Designing a minibinder against a Halomonas HK97 gp10 family protein

This site on an HK97 gp10 family phage protein from Halomonas posed a problem of mixed chemistry. A binder had to cover a helix bearing small side chains among long, positively charged ones, while meeting the polar groups of neighbouring loops.

Target sequence: MGLEIRGINATKIRLDNIVNRTNRSVYALMEQAAKEMKRRVELQTHLQTGALERSIRIRRLSRAGINGRTSYEVYVDPNARRNVRTRTGIKRQRVQTYAKRLETGEFSGLGKRSQEKNSSVRSMGASLSVGPGFFSRSAAFVKAIYRRKIELAAREAARRG

Starting binder, 67 residues: MAKLILYDPETGEIIKEYKNVPYDKVNDAFSKFYKIMRNSDKPYKIKFYDGDDKEPDEFGIPKKKKQ

Modelled complex:
Amino acid sequence: MGLEIRGINATKIRLDNIVNRTNRSVYALMEQAAKEMKRRVELQTHLQTGALERSIRIRRLSRAGINGRTSYEVYVDPNARRNVRTRTGIKRQRVQTYAKRLETGEFSGLGKRSQEKNSSVRSMGASLSVGPGFFSRSAAFVKAIYRRKIELAAREAARRG
Amino acid sequence: MAKLILYDPETGEIIKEYKNVPYDKVNDAFSKFYKIMRNSDKPYKIKFYDGDDKEPDEFGIPKKKKQ
Repeated sequence: MGLEIRGINATKIRLDNIVNRTNRSVYALMEQAAKEMKRRVELQTHLQTGALERSIRIRRLSRAGINGRTSYEVYVDPNARRNVRTRTGIKRQRVQTYAKRLETGEFSGLGKRSQEKNSSVRSMGASLSVGPGFFSRSAAFVKAIYRRKIELAAREAARRG
Repeated sequence: MAKLILYDPETGEIIKEYKNVPYDKVNDAFSKFYKIMRNSDKPYKIKFYDGDDKEPDEFGIPKKKKQ
């Protein structure tokens, strides 16, 4: 009820506040949820050059006119590029294209740097791992933790009002 | 608690289901499903139910069959 996930694709997720009234606590929790989403994506995505980790962005989406509702979007920067060595030289590749393929598991296995990163992030917390679904898994985690917090904060605001 | 279902959207077949997943284990459940999806040519998807939600969030992208 308080937090919904929308517009899921391999490079973008939108977090919507669907409660009727908003207060400072709801705004803060929405921002915290978006920041946690970004942090978890950065920890859980594959590692080669680091371009993907550095390309994860947050933006706030405002809706005009209705109950002060706020949405956040966590996404891969569409302008981000990385250098890729090819047979004919170095070319620039869209990070979004790379991220989409990694999220879906199109490539098998983890490369050496990703395996080392995975060992590191697993030691940081039992719920963290590098690999496919890094956007999806992060969104599910954020919803599971923050939905109730936002819902309670919104109910508190309505009771005072 | 969460529920996760791995299924084939073309046939409706349930491939694997985890009921009553504690929220701190949700990521592990997803990782197991993505491993199955990565090793299959089938276009499996994941349904994620948070608590008593009647409508799931769905995840995954269909794969094309390998030659």

All structures and changes in binding were computed, and none was checked by experiment. Each round made one replacement in the template, the best binder up to that point.

Round 1. I61→T altered a binder loop residue that packed on target T104. The replacement was a predicted upgrade to binding and entered the template. T61 still lay against T104, and binder S31 gained a hydrogen bond to target R137. A smaller, more polar side chain may have suited this threonine neighbour better.

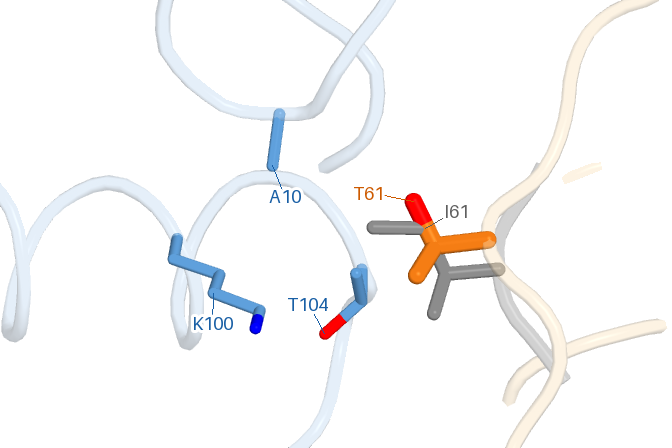
I61→T near target A10, K100 and T104, with the old side chain gray, the new one orange and target residues blue. Only one of the repeated predictions is pictured each time, with dashes for its possible hydrogen bonds; the discussion ignores those that don't recur across predictions.

Round 2. N27→Y changed a residue in the binder's first helix that hydrogen-bonded to target Q44, R137 and the S127 backbone. Predicted binding fell far behind the template's, and N27 stayed. No reliable bound arrangement emerged. The ring was probably too bulky for a polar niche that fitted a small amide.

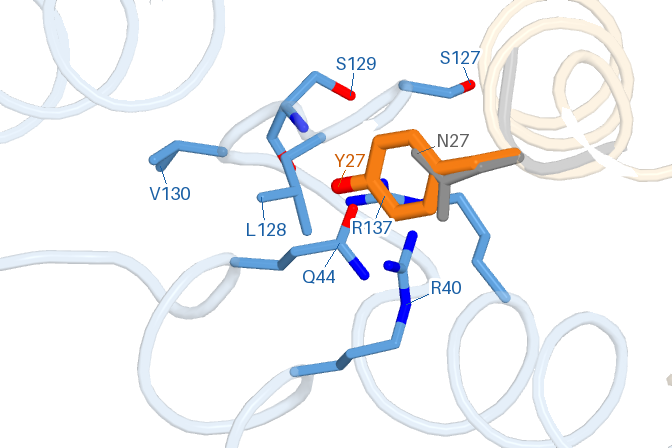
N27→Y overlaid on the template's pose, near target Q44, S127 and R137.

Round 3. N27→D put an acid in place of that same amide, bonded to target Q44, S127 and R137. Predicted affinity was greatly diminished, so the template stood. Again the binder found no convincing placement. Aspartate matches asparagine in size but its side chain cannot donate hydrogen bonds, suggesting that donation mattered as well as fit.

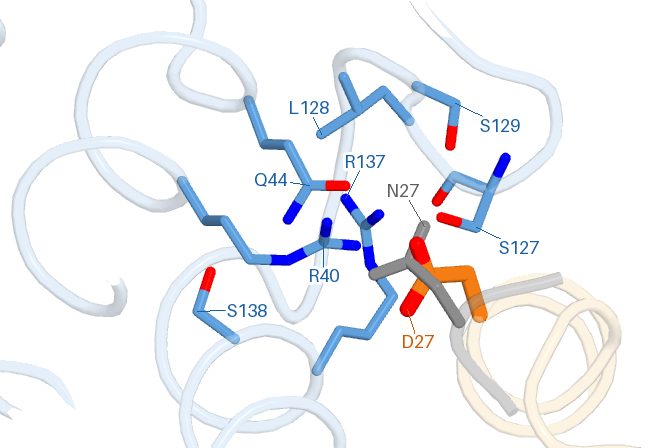
N27→D among target Q44, S127, S129 and R137.

Round 4. M37→K replaced a first-helix residue that had no lasting contact with the target. It counted as a predicted upgrade and was carried forward. K37 made no stable contact either, but binder F59 now packed on target A140, and binder K63 on T104. Any benefit was presumably indirect.

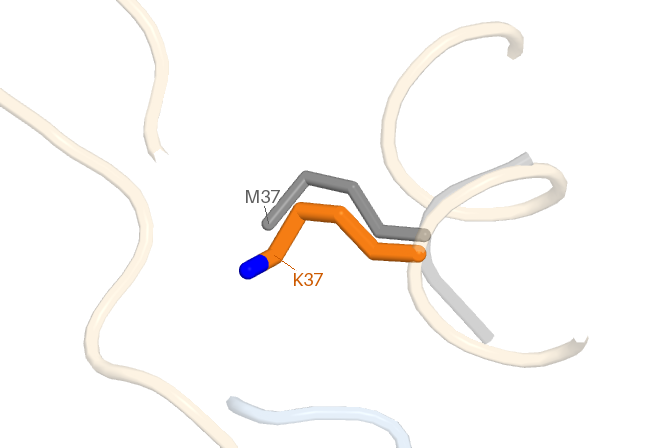
M37→K, with no target residue near enough to draw.

Round 5. Y23→M exchanged a first-helix ring that rested on target A144. Modelled binding trailed the template's, and the replacement was dropped. M23 rested on the same alanine, so the contacts did not explain the decline.

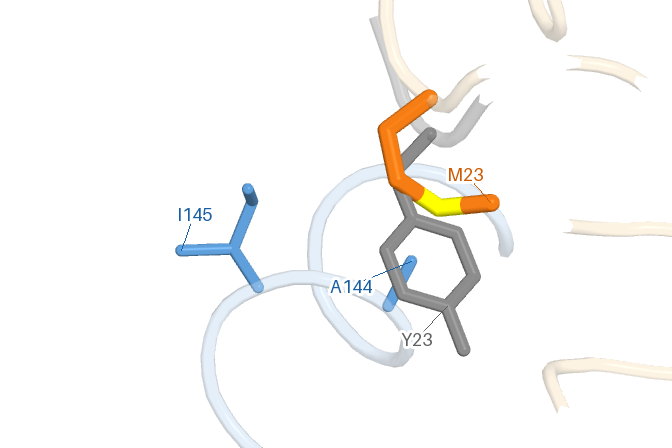
Y23→M beside target A144 and I145.

Round 6. R38→Q shortened a first-helix side chain that packed on target S108. Predicted affinity improved, and Q38 joined the template. It packed on target G105 and hydrogen-bonded to the backbone of G105 and F107. A neutral amide of this length seemed well matched to the loop's exposed peptide groups.

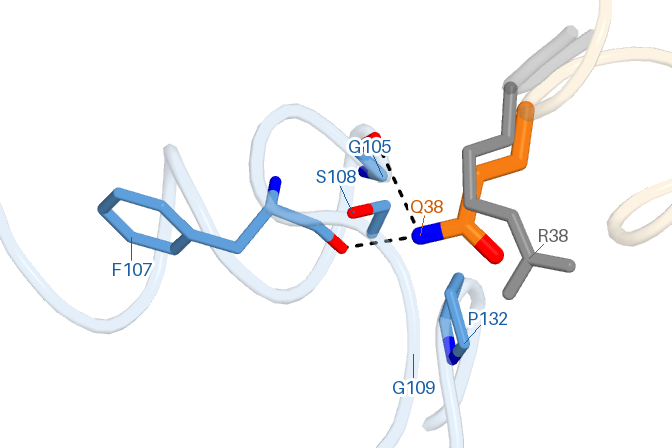
R38→Q against target G105, F107 and S108.

Round 7. K25→V changed a first-helix residue with no persistent target contact. The replacement was neutral for predicted binding and was not adopted. V25 only grazed target S127, probably too lightly to matter.

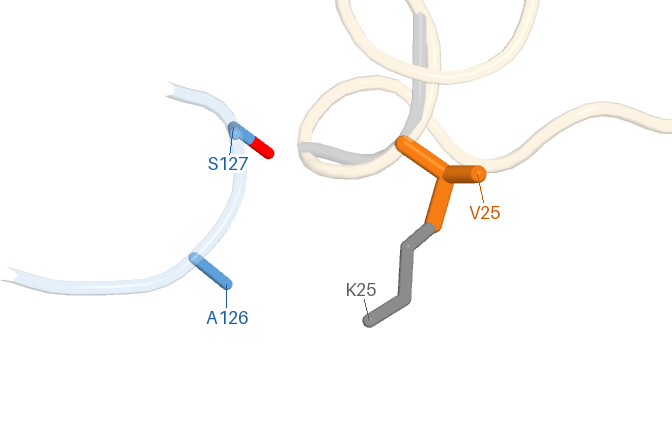
K25→V near target A126 and S127.

Round 8. D24→S removed a first-helix charge that just brushed target S127 and F141. Computed binding resembled the template's, so D24 remained. S24 made a backbone hydrogen bond to S127, which apparently brought no net benefit at this edge of the interface.

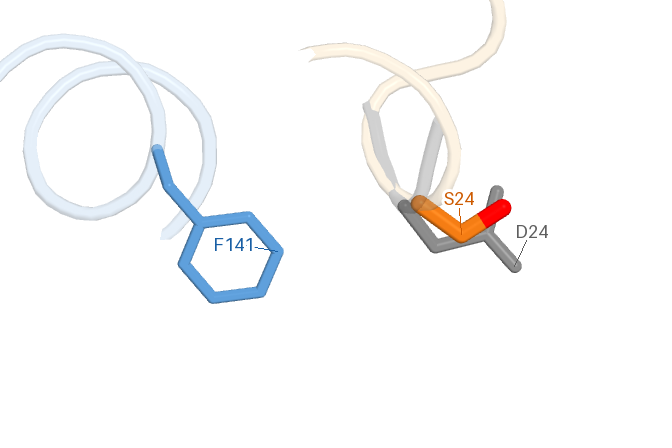
D24→S near target F141.

Round 9. V26→A trimmed a first-helix residue that packed on target A140. Predicted affinity dropped sharply, and valine was kept. A26 scarcely reached target A144. Binder N27 lost its hydrogen bonds to target Q44 and R137, and new contacts from binder N27, F30 and Y34 did not compensate. Valine's bulk probably held the helix where N27 could make those bonds.

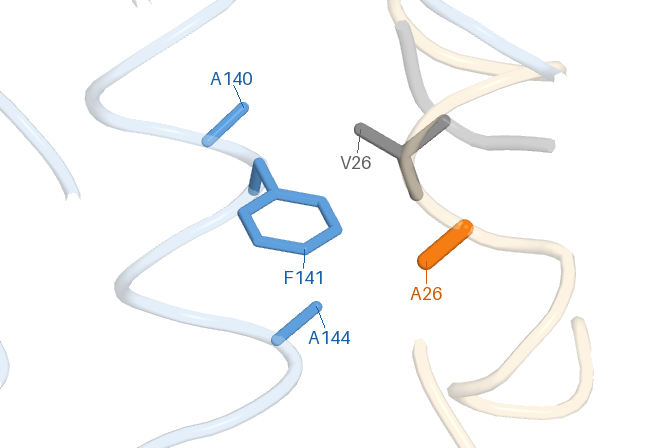
V26→A facing target A140, F141 and A144.

Round 10. Y34→T replaced a first-helix ring that covered target P132, G133 and S136 and hydrogen-bonded to S136. This was a large predicted downgrade and was discarded. T34 reached only P132, packing there and bonding to its backbone. Packing of binder D50 on target K143 and binder F59 on A140 also disappeared. Threonine was likely too short to span the patch.

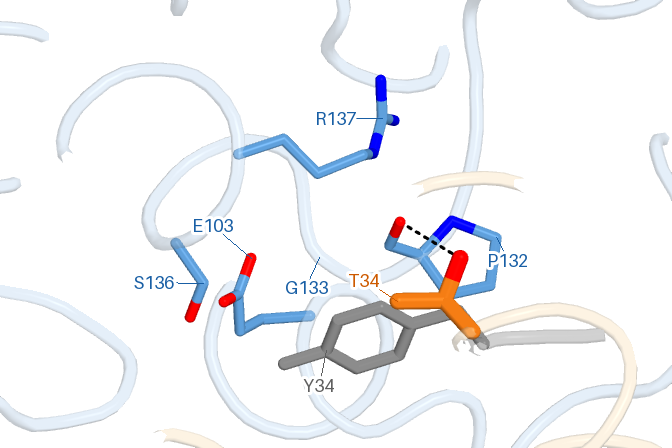
Y34→T by target P132, G133 and S136.

Round 11. Y23→D returned to the binder ring resting on target A144. Predicted binding surpassed the template's, and the variant became the new template. D23 still packed on A144, while binder F59 lost contact with target A140. Since all three residues tried here touched A144, packing did not explain their order. Aspartate may have complemented the target's positive charge or stabilized the start of the binder helix.

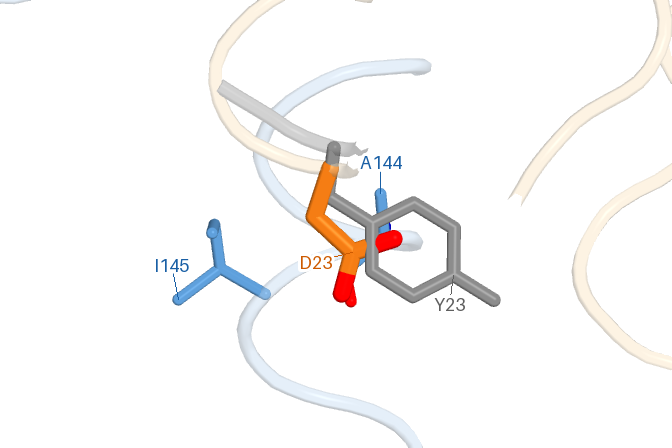
Y23→D beside target A144 and I145.

Round 12. D50→A removed an acid from the binder's third strand that packed on target K143 and R147, with a salt bridge and backbone hydrogen bond to R147. Predicted affinity diminished, and D50 was retained. A50 kept only the K143 packing, and binder T61 and K63 lost contact with target A10 and E106, respectively. Binder D52 picked up a salt bridge to R147 and F59 regained target A140, perhaps cushioning the loss.

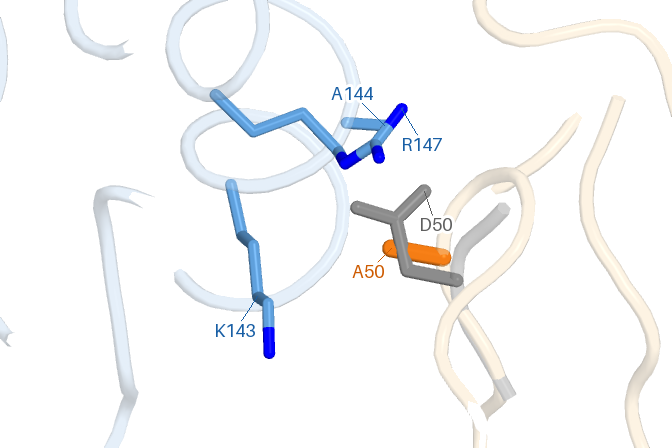
D50→A near target K143, A144 and R147.

Round 13. F30→R swapped a first-helix ring that lay on target R137 and A140. It proved a severe downgrade to predicted binding, leaving the template unchanged. The model could not place the variant with confidence. Arginine probably sacrificed nonpolar packing while bringing a like charge next to R137.

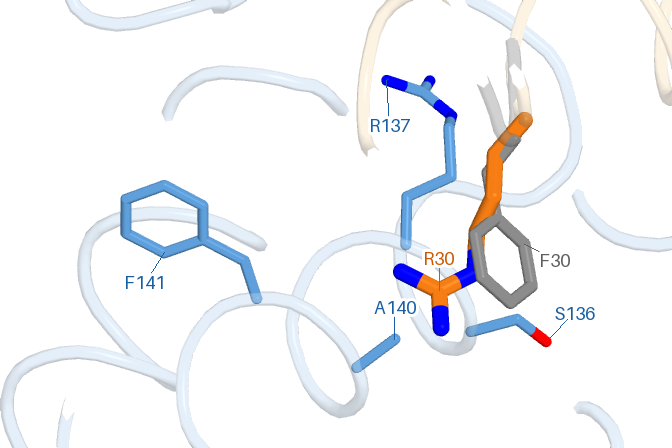
F30→R overlaid on the template's pose, near target S136, R137, A140 and F141.

Round 14. Q38→K changed the binder amide that packed on target G105 and bonded to the F107 backbone. Modelled binding lagged behind the template's, and Q38 stayed. K38 instead packed on target S108 and bonded to its backbone, while binder T61 lost target A10. Both lysine and arginine had settled on S108, suggesting that long cations fitted this loop less well than glutamine.

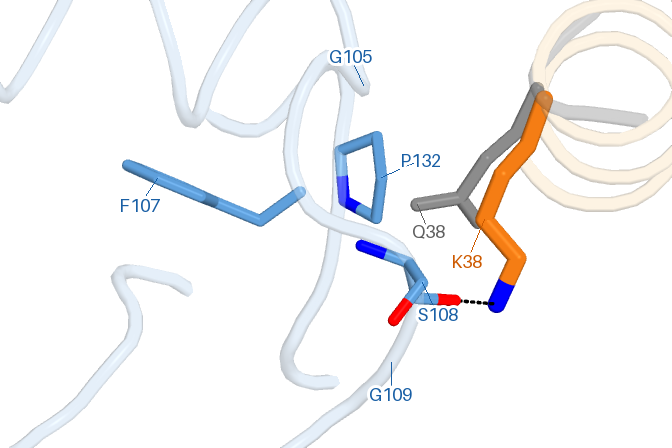
Q38→K against target G105, F107 and S108.

Round 15. D57→G removed a side chain in the binder's fourth strand that formed a salt bridge with target K143. Predicted affinity was much reduced, and the replacement was set aside. No dependable complex emerged. The lost charge pair could have been responsible, as could glycine loosening the strand.

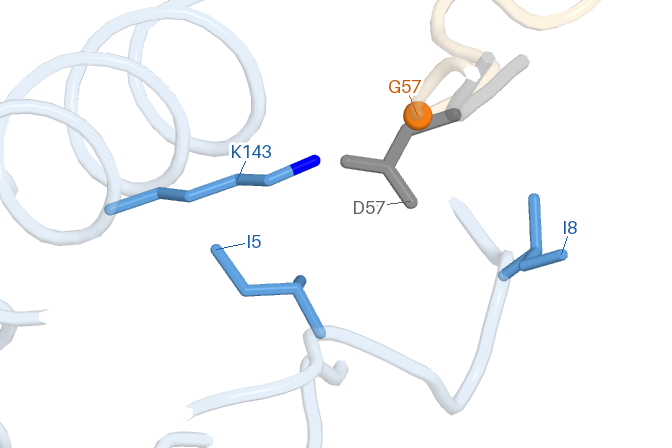
D57→G near target I5, I8 and K143.

Round 16. F59→K replaced a fourth-strand ring that packed on target I5, I8 and S136. This amounted to a major predicted downgrade, and F59 was kept. The binder docked differently, with K59 making no sustained target contact. A charged side chain was probably a poor partner for the isoleucines.

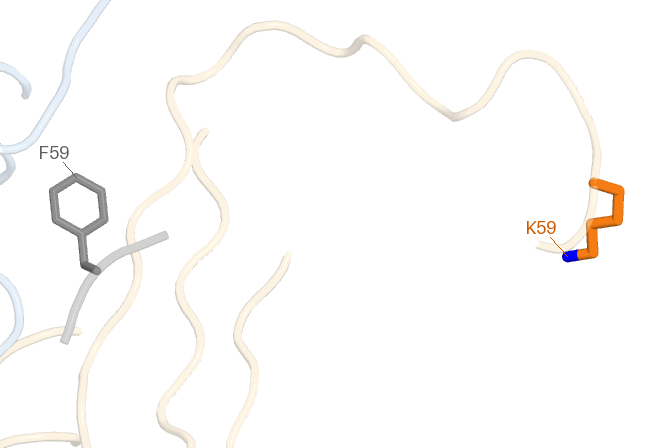
F59→K with the previous binder overlaid on the new pose and no target residue near enough to draw.

The best design was that of round 11, combining I61→T, M37→K, R38→Q and Y23→D. Its predicted binding was far better than the starting binder's, and its interface was modelled with confidence.

Final binder: MAKLILYDPETGEIIKEYKNVPDDKVNDAFSKFYKIKQNSDKPYKIKFYDGDDKEPDEFGTPKKKKQ

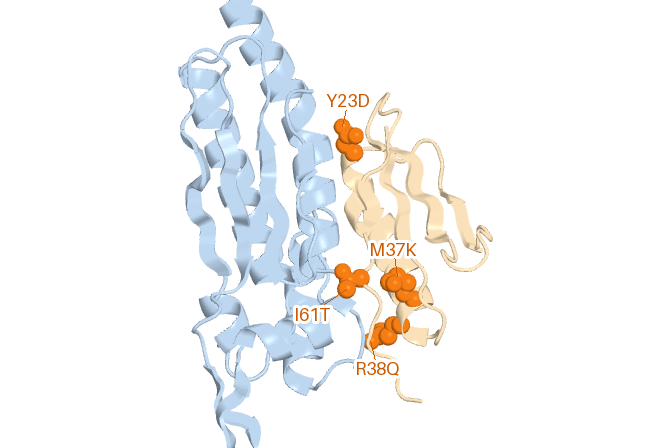
The final complex, with the target pale blue, the binder pale orange and side chains changed from the start as orange spheres.

The predictions favored nonpolar bulk from binder V26 and F30 over target A140, tyrosine at binder 34 across target P132, G133 and S136, and phenylalanine at binder 59 against target I5 and I8. Among polar contacts, they favored amides: binder N27 between target Q44 and S127, and binder Q38 along the backbone of the G105 loop. Binder acids D50 and D57 suited target R147 and K143, as the untested D53 also appeared to. Binder D23, K37 and T61 were preferred for less clear reasons, while positions 24 and 25 tolerated the replacements tried. The changes to avoid, by these predictions, were shrinking binder 26 or 34, a ring or acid at 27, methionine at 23, positive charge at 30, 38 or 59, and stripping the acids that faced K143 and R147.